# An antibody Fv against a bacterial single-stranded DNA-binding protein

Our target is a single-stranded DNA-binding protein from bacteria, or possibly one domain of it.

Here is its sequence: MISSEYVVKKSNDKDLHLIIELGLPESDPTSETGDYRCKFSVLALDIDEYIYGVDAIQSYCMALKRFNFLVNDVISEGGKFYYPGFLDIEVDILATYF

And here is our starting Fv: VH: QVQLQQSGDDLVKPGASVKLSCKASGYSFKLHYIDWIKQRPGQGLEWIGRIYPYDGNTYYNEIFKGKATLTVDISSSTAYIQLSSLSSEDSAVYFCARLRAKPGALYYWGQGTSVTVSS VL: DIQMTQSPASLSASVGETVTITCRTSGDIRKELAWYQQKQGKSPQLLVYNADNLVDGVPSRFSGSGSVTQYTLKISSLQPEDFGNYYCQHTGGKPPTFGGGTKVEIK

Folding the sequences together gives this model.
Amino acid sequence: MISSEYVVKKSNDKDLHLIIELGLPESDPTSETGDYRCKFSVLALDIDEYIYGVDAIQSYCMALKRFNFLVNDVISEGGKFYYPGFLDIEVDILATYF
Amino acid sequence: QVQLQQSGDDLVKPGASVKLSCKASGYSFKLHYIDWIKQRPGQGLEWIGRIYPYDGNTYYNEIFKGKATLTVDISSSTAYIQLSSLSSEDSAVYFCARLRAKPGALYYWGQGTSVTVSS
Amino acid sequence: DIQMTQSPASLSASVGETVTITCRTSGDIRKELAWYQQKQGKSPQLLVYNADNLVDGVPSRFSGSGSVTQYTLKISSLQPEDFGNYYCQHTGGKPPTFGGGTKVEIK
Repeated sequence: MISSEYVVKKSNDKDLHLIIELGLPESDPTSETGDYRCKFSVLALDIDEYIYGVDAIQSYCMALKRFNFLVNDVISEGGKFYYPGFLDIEVDILATYF
Repeated sequence: QVQLQQSGDDLVKPGASVKLSCKASGYSFKLHYIDWIKQRPGQGLEWIGRIYPYDGNTYYNEIFKGKATLTVDISSSTAYIQLSSLSSEDSAVYFCARLRAKPGALYYWGQGTSVTVSS
Repeated sequence: DIQMTQSPASLSASVGETVTITCRTSGDIRKELAWYQQKQGKSPQLLVYNADNLVDGVPSRFSGSGSVTQYTLKISSLQPEDFGNYYCQHTGGKPPTFGGGTKVEIK
């Protein structure tokens, strides 16, 4: 399980603490086609789901795409990302992670 | 408050198409699947498919491929199901639903839309 | 696809009785199973998730159990408001199929 914590600031809203978790890819025990799945979890946003792929690498890549989608959605709603303890310095997640 | 508000009931003719809506509110519409479920009168629940609103990616139950088409309009936070070539077998209540992370199951349900296909 | 076989298809019981509904699966679903209650004319309501976790606000007379290929929903001290249909679902499935349902009638 890979995990990182961020603080999201949005004007007029209370700060939102996000813990973003990515599970290691695993084979789907019920797949007849041998698919893989990777957990993507952001409980503060009510997200805890398996992301499927045809193999382990694809499932992991698809989970990273969900992280990218989440960041884009937060930014489109006026949110800005920070590391905990460094709330003066905005993190450009899109430029530095993707 | 998470809410899924579905469109009103429809009476439609055989061979026509119908498009049902599910308007979402109270959460980040783009980041959560919307599932669709069919229930014929006096019958059980059948899972139709799901759509991820951010990119429009869909997954269908094989028996509904060619019958159901799932779409979204992000600007209005609305999911749609279109049912084509309607027959009496399509007369049912159609639900939209969304997972909740805890419990990892369909927790939020729309009120359902009844479709009646009359001869 | 994992096949979900619910039994019984229907049952009748008196208020105060304990009833058990079974969901058998064609393969190991690793407790990725939910139970739903649907009262006539209403949307389904989630009762149990991950086979044995009760949703907050659901009366404690409901309980889920099971593993691998056999799962049960138990209703202790049946109440008049418990009549309706009950469905299991393979929540981790692709597709996440429902069982055929169990109709519970109160005598």

The site covers a helix bearing R66, F69, L70 and D73, strands bearing R37, I47, D48, E49 and Y52, and loops that include E26, D35 and D46.

I label the binder's heavy and light chains HC and LC, numbering each sequentially. Everything I describe, structures and outcomes alike, comes from a structural model and is plausible but untested by experiment.

## The light chain's third loop and the heavy chain's first

We begin with LC P96->R, which is a far poorer predicted binder than the start. The proline, in CDR-L3, has no stable contact with the target, and the arginine variant cannot be placed reliably. The contacts offer no explanation, and the starting design remains the current lead.

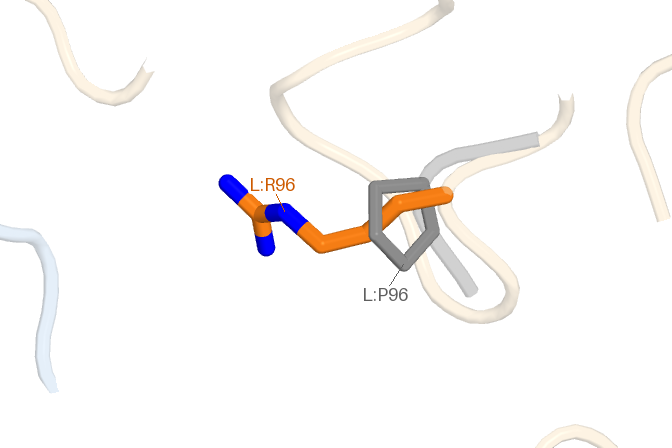
LC P96->R on the earlier design's pose, with the old side chain gray and the new one orange; target residues, blue in the close-ups, are too distant to appear here. In every panel, a dashed line is a polar contact in that particular model; only those that persist from model to model count as bonds in the text.

Next comes HC L31->R, and we expect a much weaker binder. This CDR-H1 leucine nestles against the target's I47, F69, L70 and D73, a mostly hydrophobic patch between strand and helix. With arginine, no convincing complex emerges, probably because a long, charged side chain suits that patch badly.

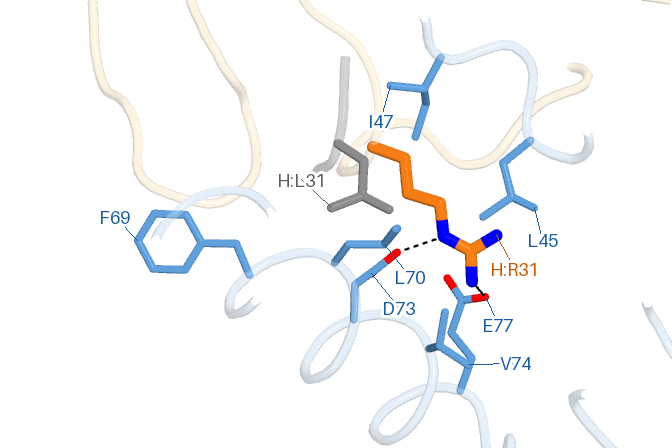
HC L31->R among target residues including I47, F69, L70 and D73.

In the same loop, HC S28->N is far inferior by the score. The serine only grazes target D73, yet asparagine leaves the binding arrangement uncertain. Perhaps the loop needs a small residue here, but so faint a contact cannot tell us. Serine stays.

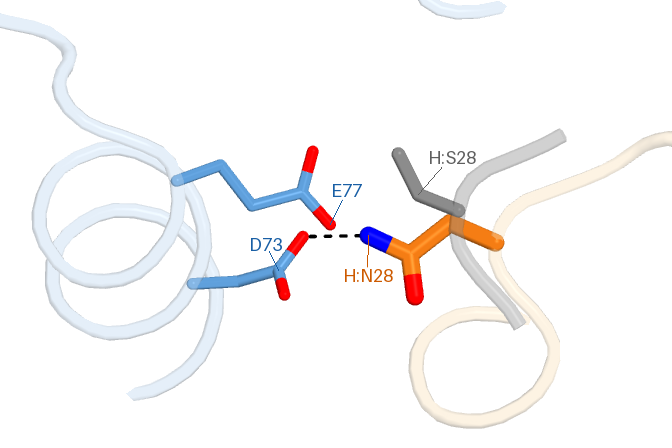
HC S28->N near target D73 and E77.

Back in CDR-L3, LC P95->L gives a better predicted binder and becomes the current lead. Neither proline nor leucine holds on to the target, so look at the surroundings. LC K94 gains a salt bridge to target D35, LC R30 gains one to target E26, and the LC G93 backbone hydrogen bonds to target Y52. Removing a rigid proline may let the loop settle more comfortably.

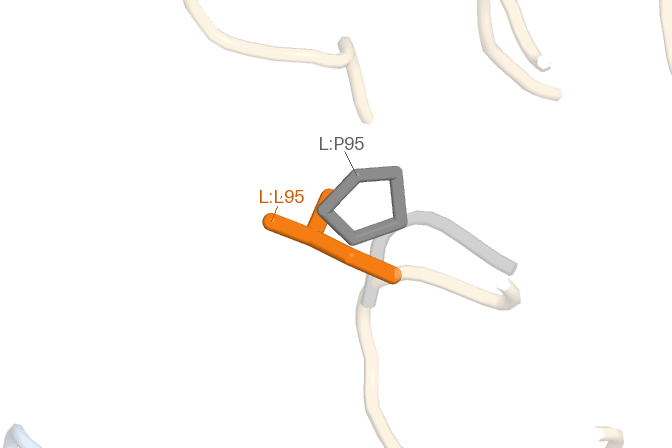
LC P95->L, with no target residue near enough to draw.

## The helix face and the light chain's third loop

With HC Y54->H, the design is inferior to the current lead by the score. Both rings, in CDR-H2, rest against F69 on the target helix. The contact survives, so the difference may lie in its quality, histidine being smaller and more polar. We keep tyrosine.

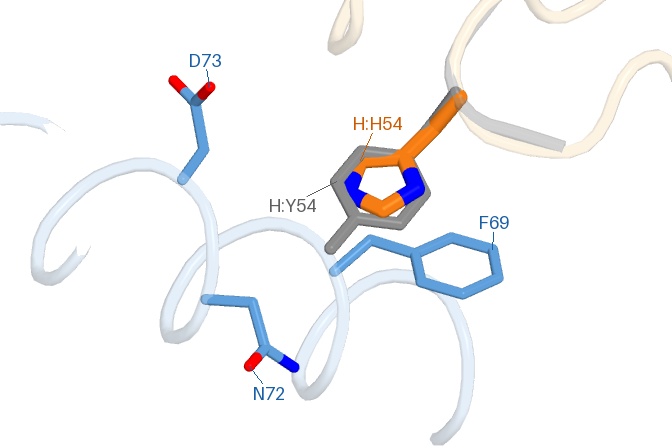
HC Y54->H beside target F69, N72 and D73.

Now LC P96->R returns, this time next to LC L95, and the result is expected to be a stronger binder. We carry it forward. Like the proline, the arginine makes no lasting target contact. The LC G92 backbone gains hydrogen bonds to target R37 and Y52, while LC G93 lets go of Y52 and LC R30 of target E26.

Compare that with our first round. The same mutation has the opposite effect once its neighbor changes, which suggests that the two positions shape the loop together.

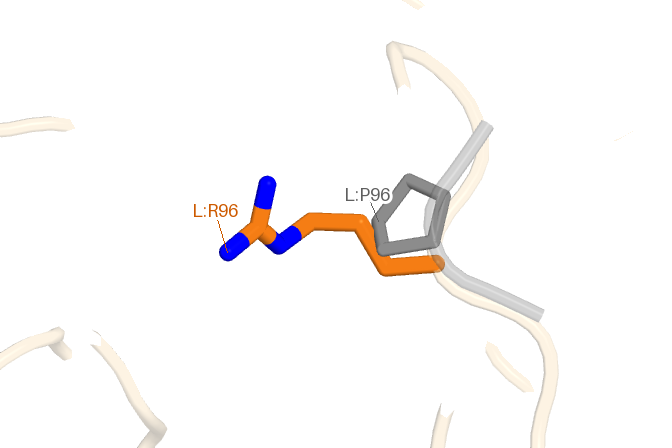
LC P96->R, with no target residue within drawing distance.

## Around the target's acidic strand

HC L99->R, in CDR-H3, is superior by the score and joins the current lead. Leucine merely brushes target D46 and E49. Arginine forms a salt bridge with E49 and hydrogen bonds to the backbone of target D48, so a long, positive side chain appears well matched to this acidic stretch.

Elsewhere, HC R100 settles against target D46, and HC Y33 leaves E49. LC R30 recovers its salt bridge, and LC G93 takes over hydrogen bonding from LC G92.

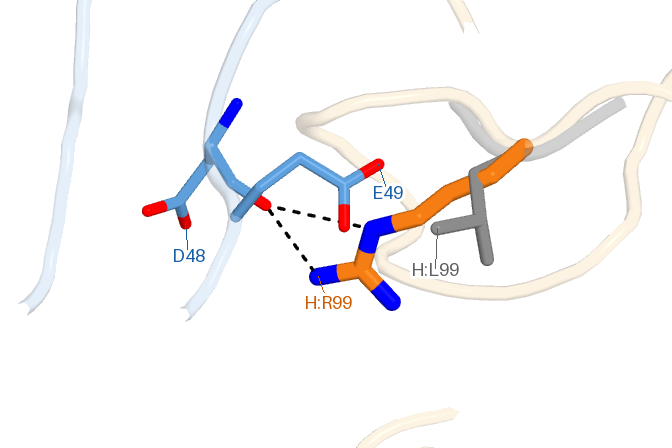
HC L99->R with target D48 and E49.

Our next round, HC R50->I, yields a far poorer predicted binder. This CDR-H2 arginine only skims target E49 and Y52, and isoleucine makes no consistent contact. We may be losing a useful positive charge near E49, or support for neighboring loops. The hydrogen bonding also moves from LC G93 back to LC G92, but we have seen that accompany an improvement, so it explains little.

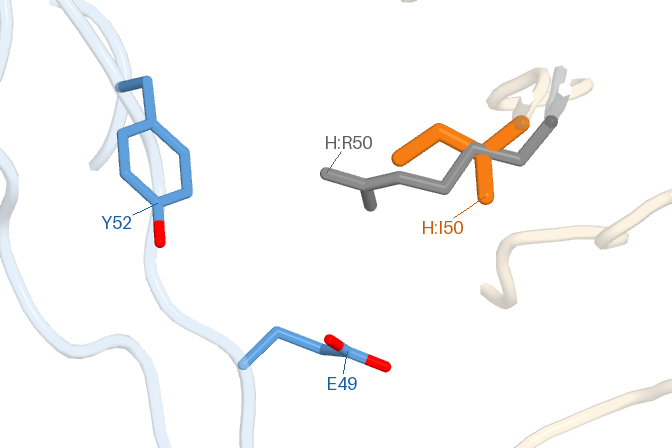
HC R50->I with target E49 and Y52.

What about HC Y33->E? It is about level by the score, so the current lead stands. In CDR-H1, tyrosine lies against target R66 and hydrogen bonds to it. Glutamate makes a salt bridge with R66, but also brings negative charge close to target E49. HC R99 loses its bridge to E49, and HC L31 its contact with target I47. The gain and the costs seem to cancel.

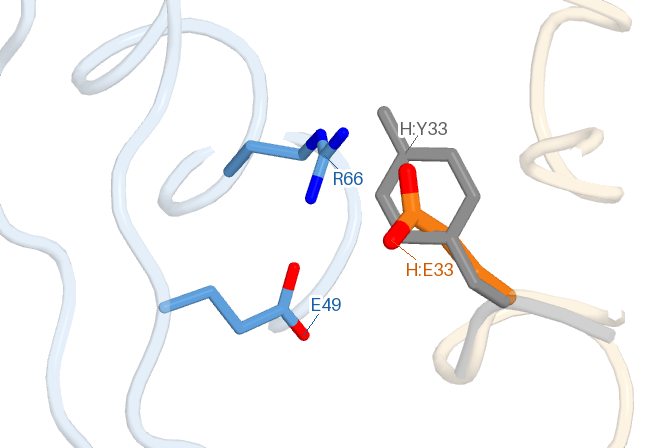
HC Y33->E with target E49 and R66.

## The hydrophobic patch and the adjoining loop

HC L31->N is expected to be a much weaker binder. Asparagine hydrogen bonds to target D73 but gives up leucine's packing against I47, F69 and L70. A charged and a neutral polar replacement have now both fared badly, which points to hydrophobic contact as this position's job.

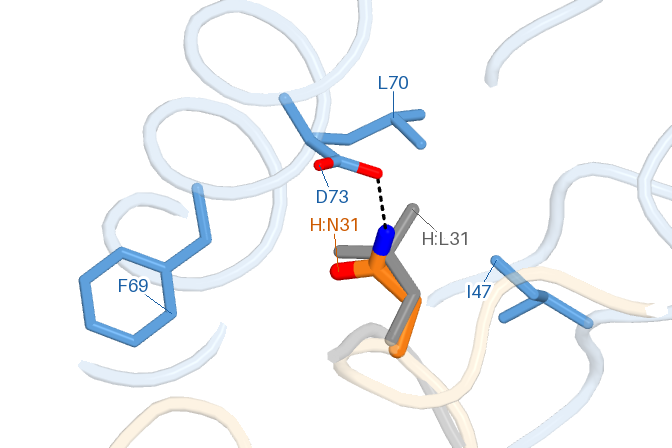
HC L31->N with target I47, F69, L70 and D73.

At the end of CDR-H3, HC Y108->K proves far inferior by the score. Tyrosine has only a glancing contact with target D46, and the lysine variant has no dependable placement. The ring may support the loop, although the contacts cannot show that. Adding positive charge near an acid is evidently no guarantee.

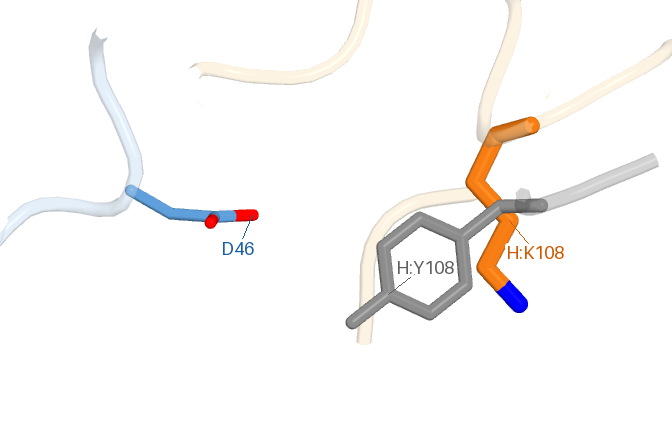
HC Y108->K near target D46.

## Charged pairs along the strands and loops

LC K94->F makes a much poorer predicted binder. In CDR-L3, lysine both leans on target Y52 and pairs with target D35, whereas phenylalanine keeps only the packing. LC R96 picks up a salt bridge to target E49, among other shifts, but apparently that cannot replace the pairing with D35.

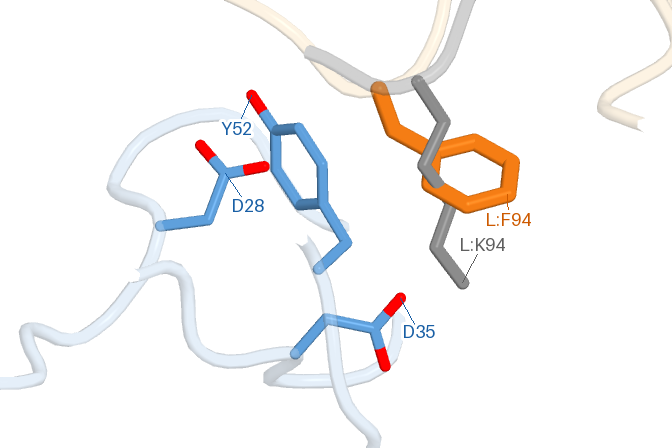
LC K94->F with target D28, D35 and Y52.

Then we have HC R99->I, for which we expect a weaker binder. Isoleucine just reaches target D46, and it can supply neither the salt bridge to E49 nor the hydrogen bond to the D48 backbone. HC R100 also loses its packing on D46. Arginine outperforms both leucine and isoleucine here, most likely through those polar contacts.

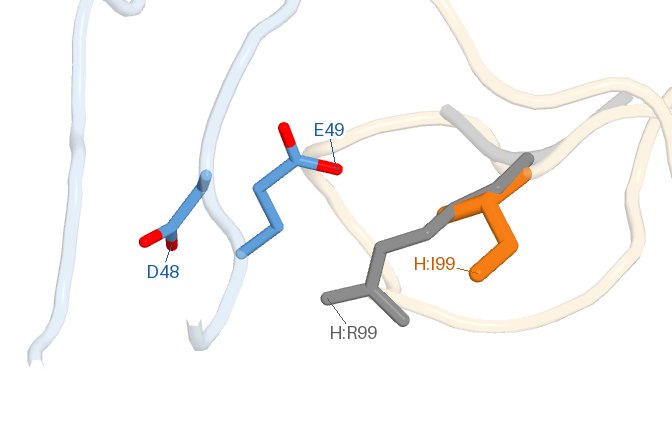
HC R99->I with target D48 and E49.

Over in CDR-L1, LC E32->A is far inferior to the current lead by the score. Glutamate forms a salt bridge with target R37, and with alanine the model finds no trustworthy complex. I read that as a sign that this pair helps anchor the light chain.

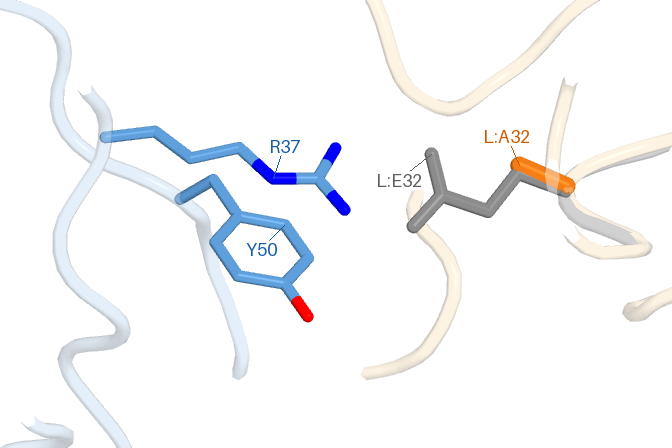
LC E32->A on the earlier design's pose, with target R37 and Y50.

## The helix face

HC Y52->G is a poorer predicted binder. This CDR-H2 tyrosine covers target R66 and F69, and glycine has no side chain to do so. HC Y33 also loses its hydrogen bond to R66, and HC D55 its contact with F69. HC S28, K30 and Y54 find new contacts on the helix, but these seem insufficient to replace the ring.

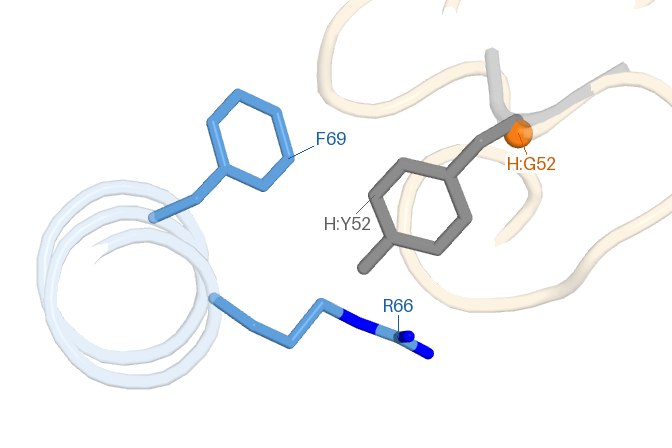
HC Y52->G with target R66 and F69.

## The whole interface

Our best design therefore carries LC P95->L + LC P96->R + HC L99->R. It is a far better predicted binder than the start, with a confidently modelled interface.

Here is its sequence: VH: QVQLQQSGDDLVKPGASVKLSCKASGYSFKLHYIDWIKQRPGQGLEWIGRIYPYDGNTYYNEIFKGKATLTVDISSSTAYIQLSSLSSEDSAVYFCARRRAKPGALYYWGQGTSVTVSS VL: DIQMTQSPASLSASVGETVTITCRTSGDIRKELAWYQQKQGKSPQLLVYNADNLVDGVPSRFSGSGSVTQYTLKISSLQPEDFGNYYCQHTGGKLRTFGGGTKVEIK

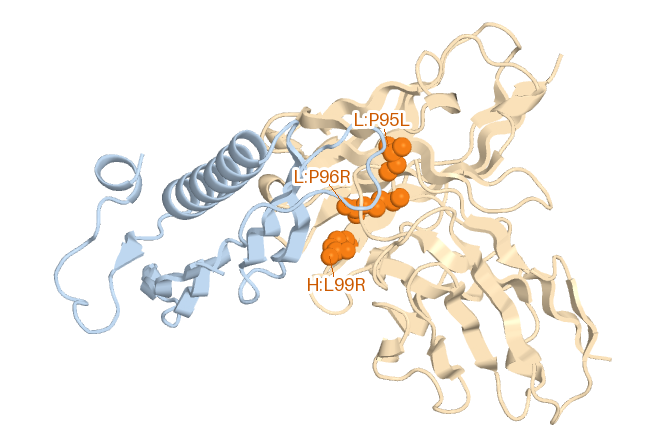
The final complex, with the target pale blue, the binder pale orange and the mutated side chains as orange spheres.

So what does this target want? Around its helix, the predictions favor a hydrophobic leucine at HC 31 and tyrosines at HC 52 and 54 against target F69. HC 33 accepts either tyrosine or glutamate opposite target R66.

Across the strands and loops, they favor well-placed complementary charges: HC R99 for target E49, LC K94 for target D35, and LC E32 for target R37. HC R98 and R100 also pair with target D46, though neither is tested by mutation. In CDR-L3, they prefer leucine at LC 95, and arginine at LC 96 only once that leucine is present.

They argue against making HC 31 polar, trading those tested salt bridges for nonpolar side chains, or removing the ring at HC 52. And be careful with HC S28, R50 and Y108: each hardly contacts the target, yet the one replacement tried at each carries a large predicted cost.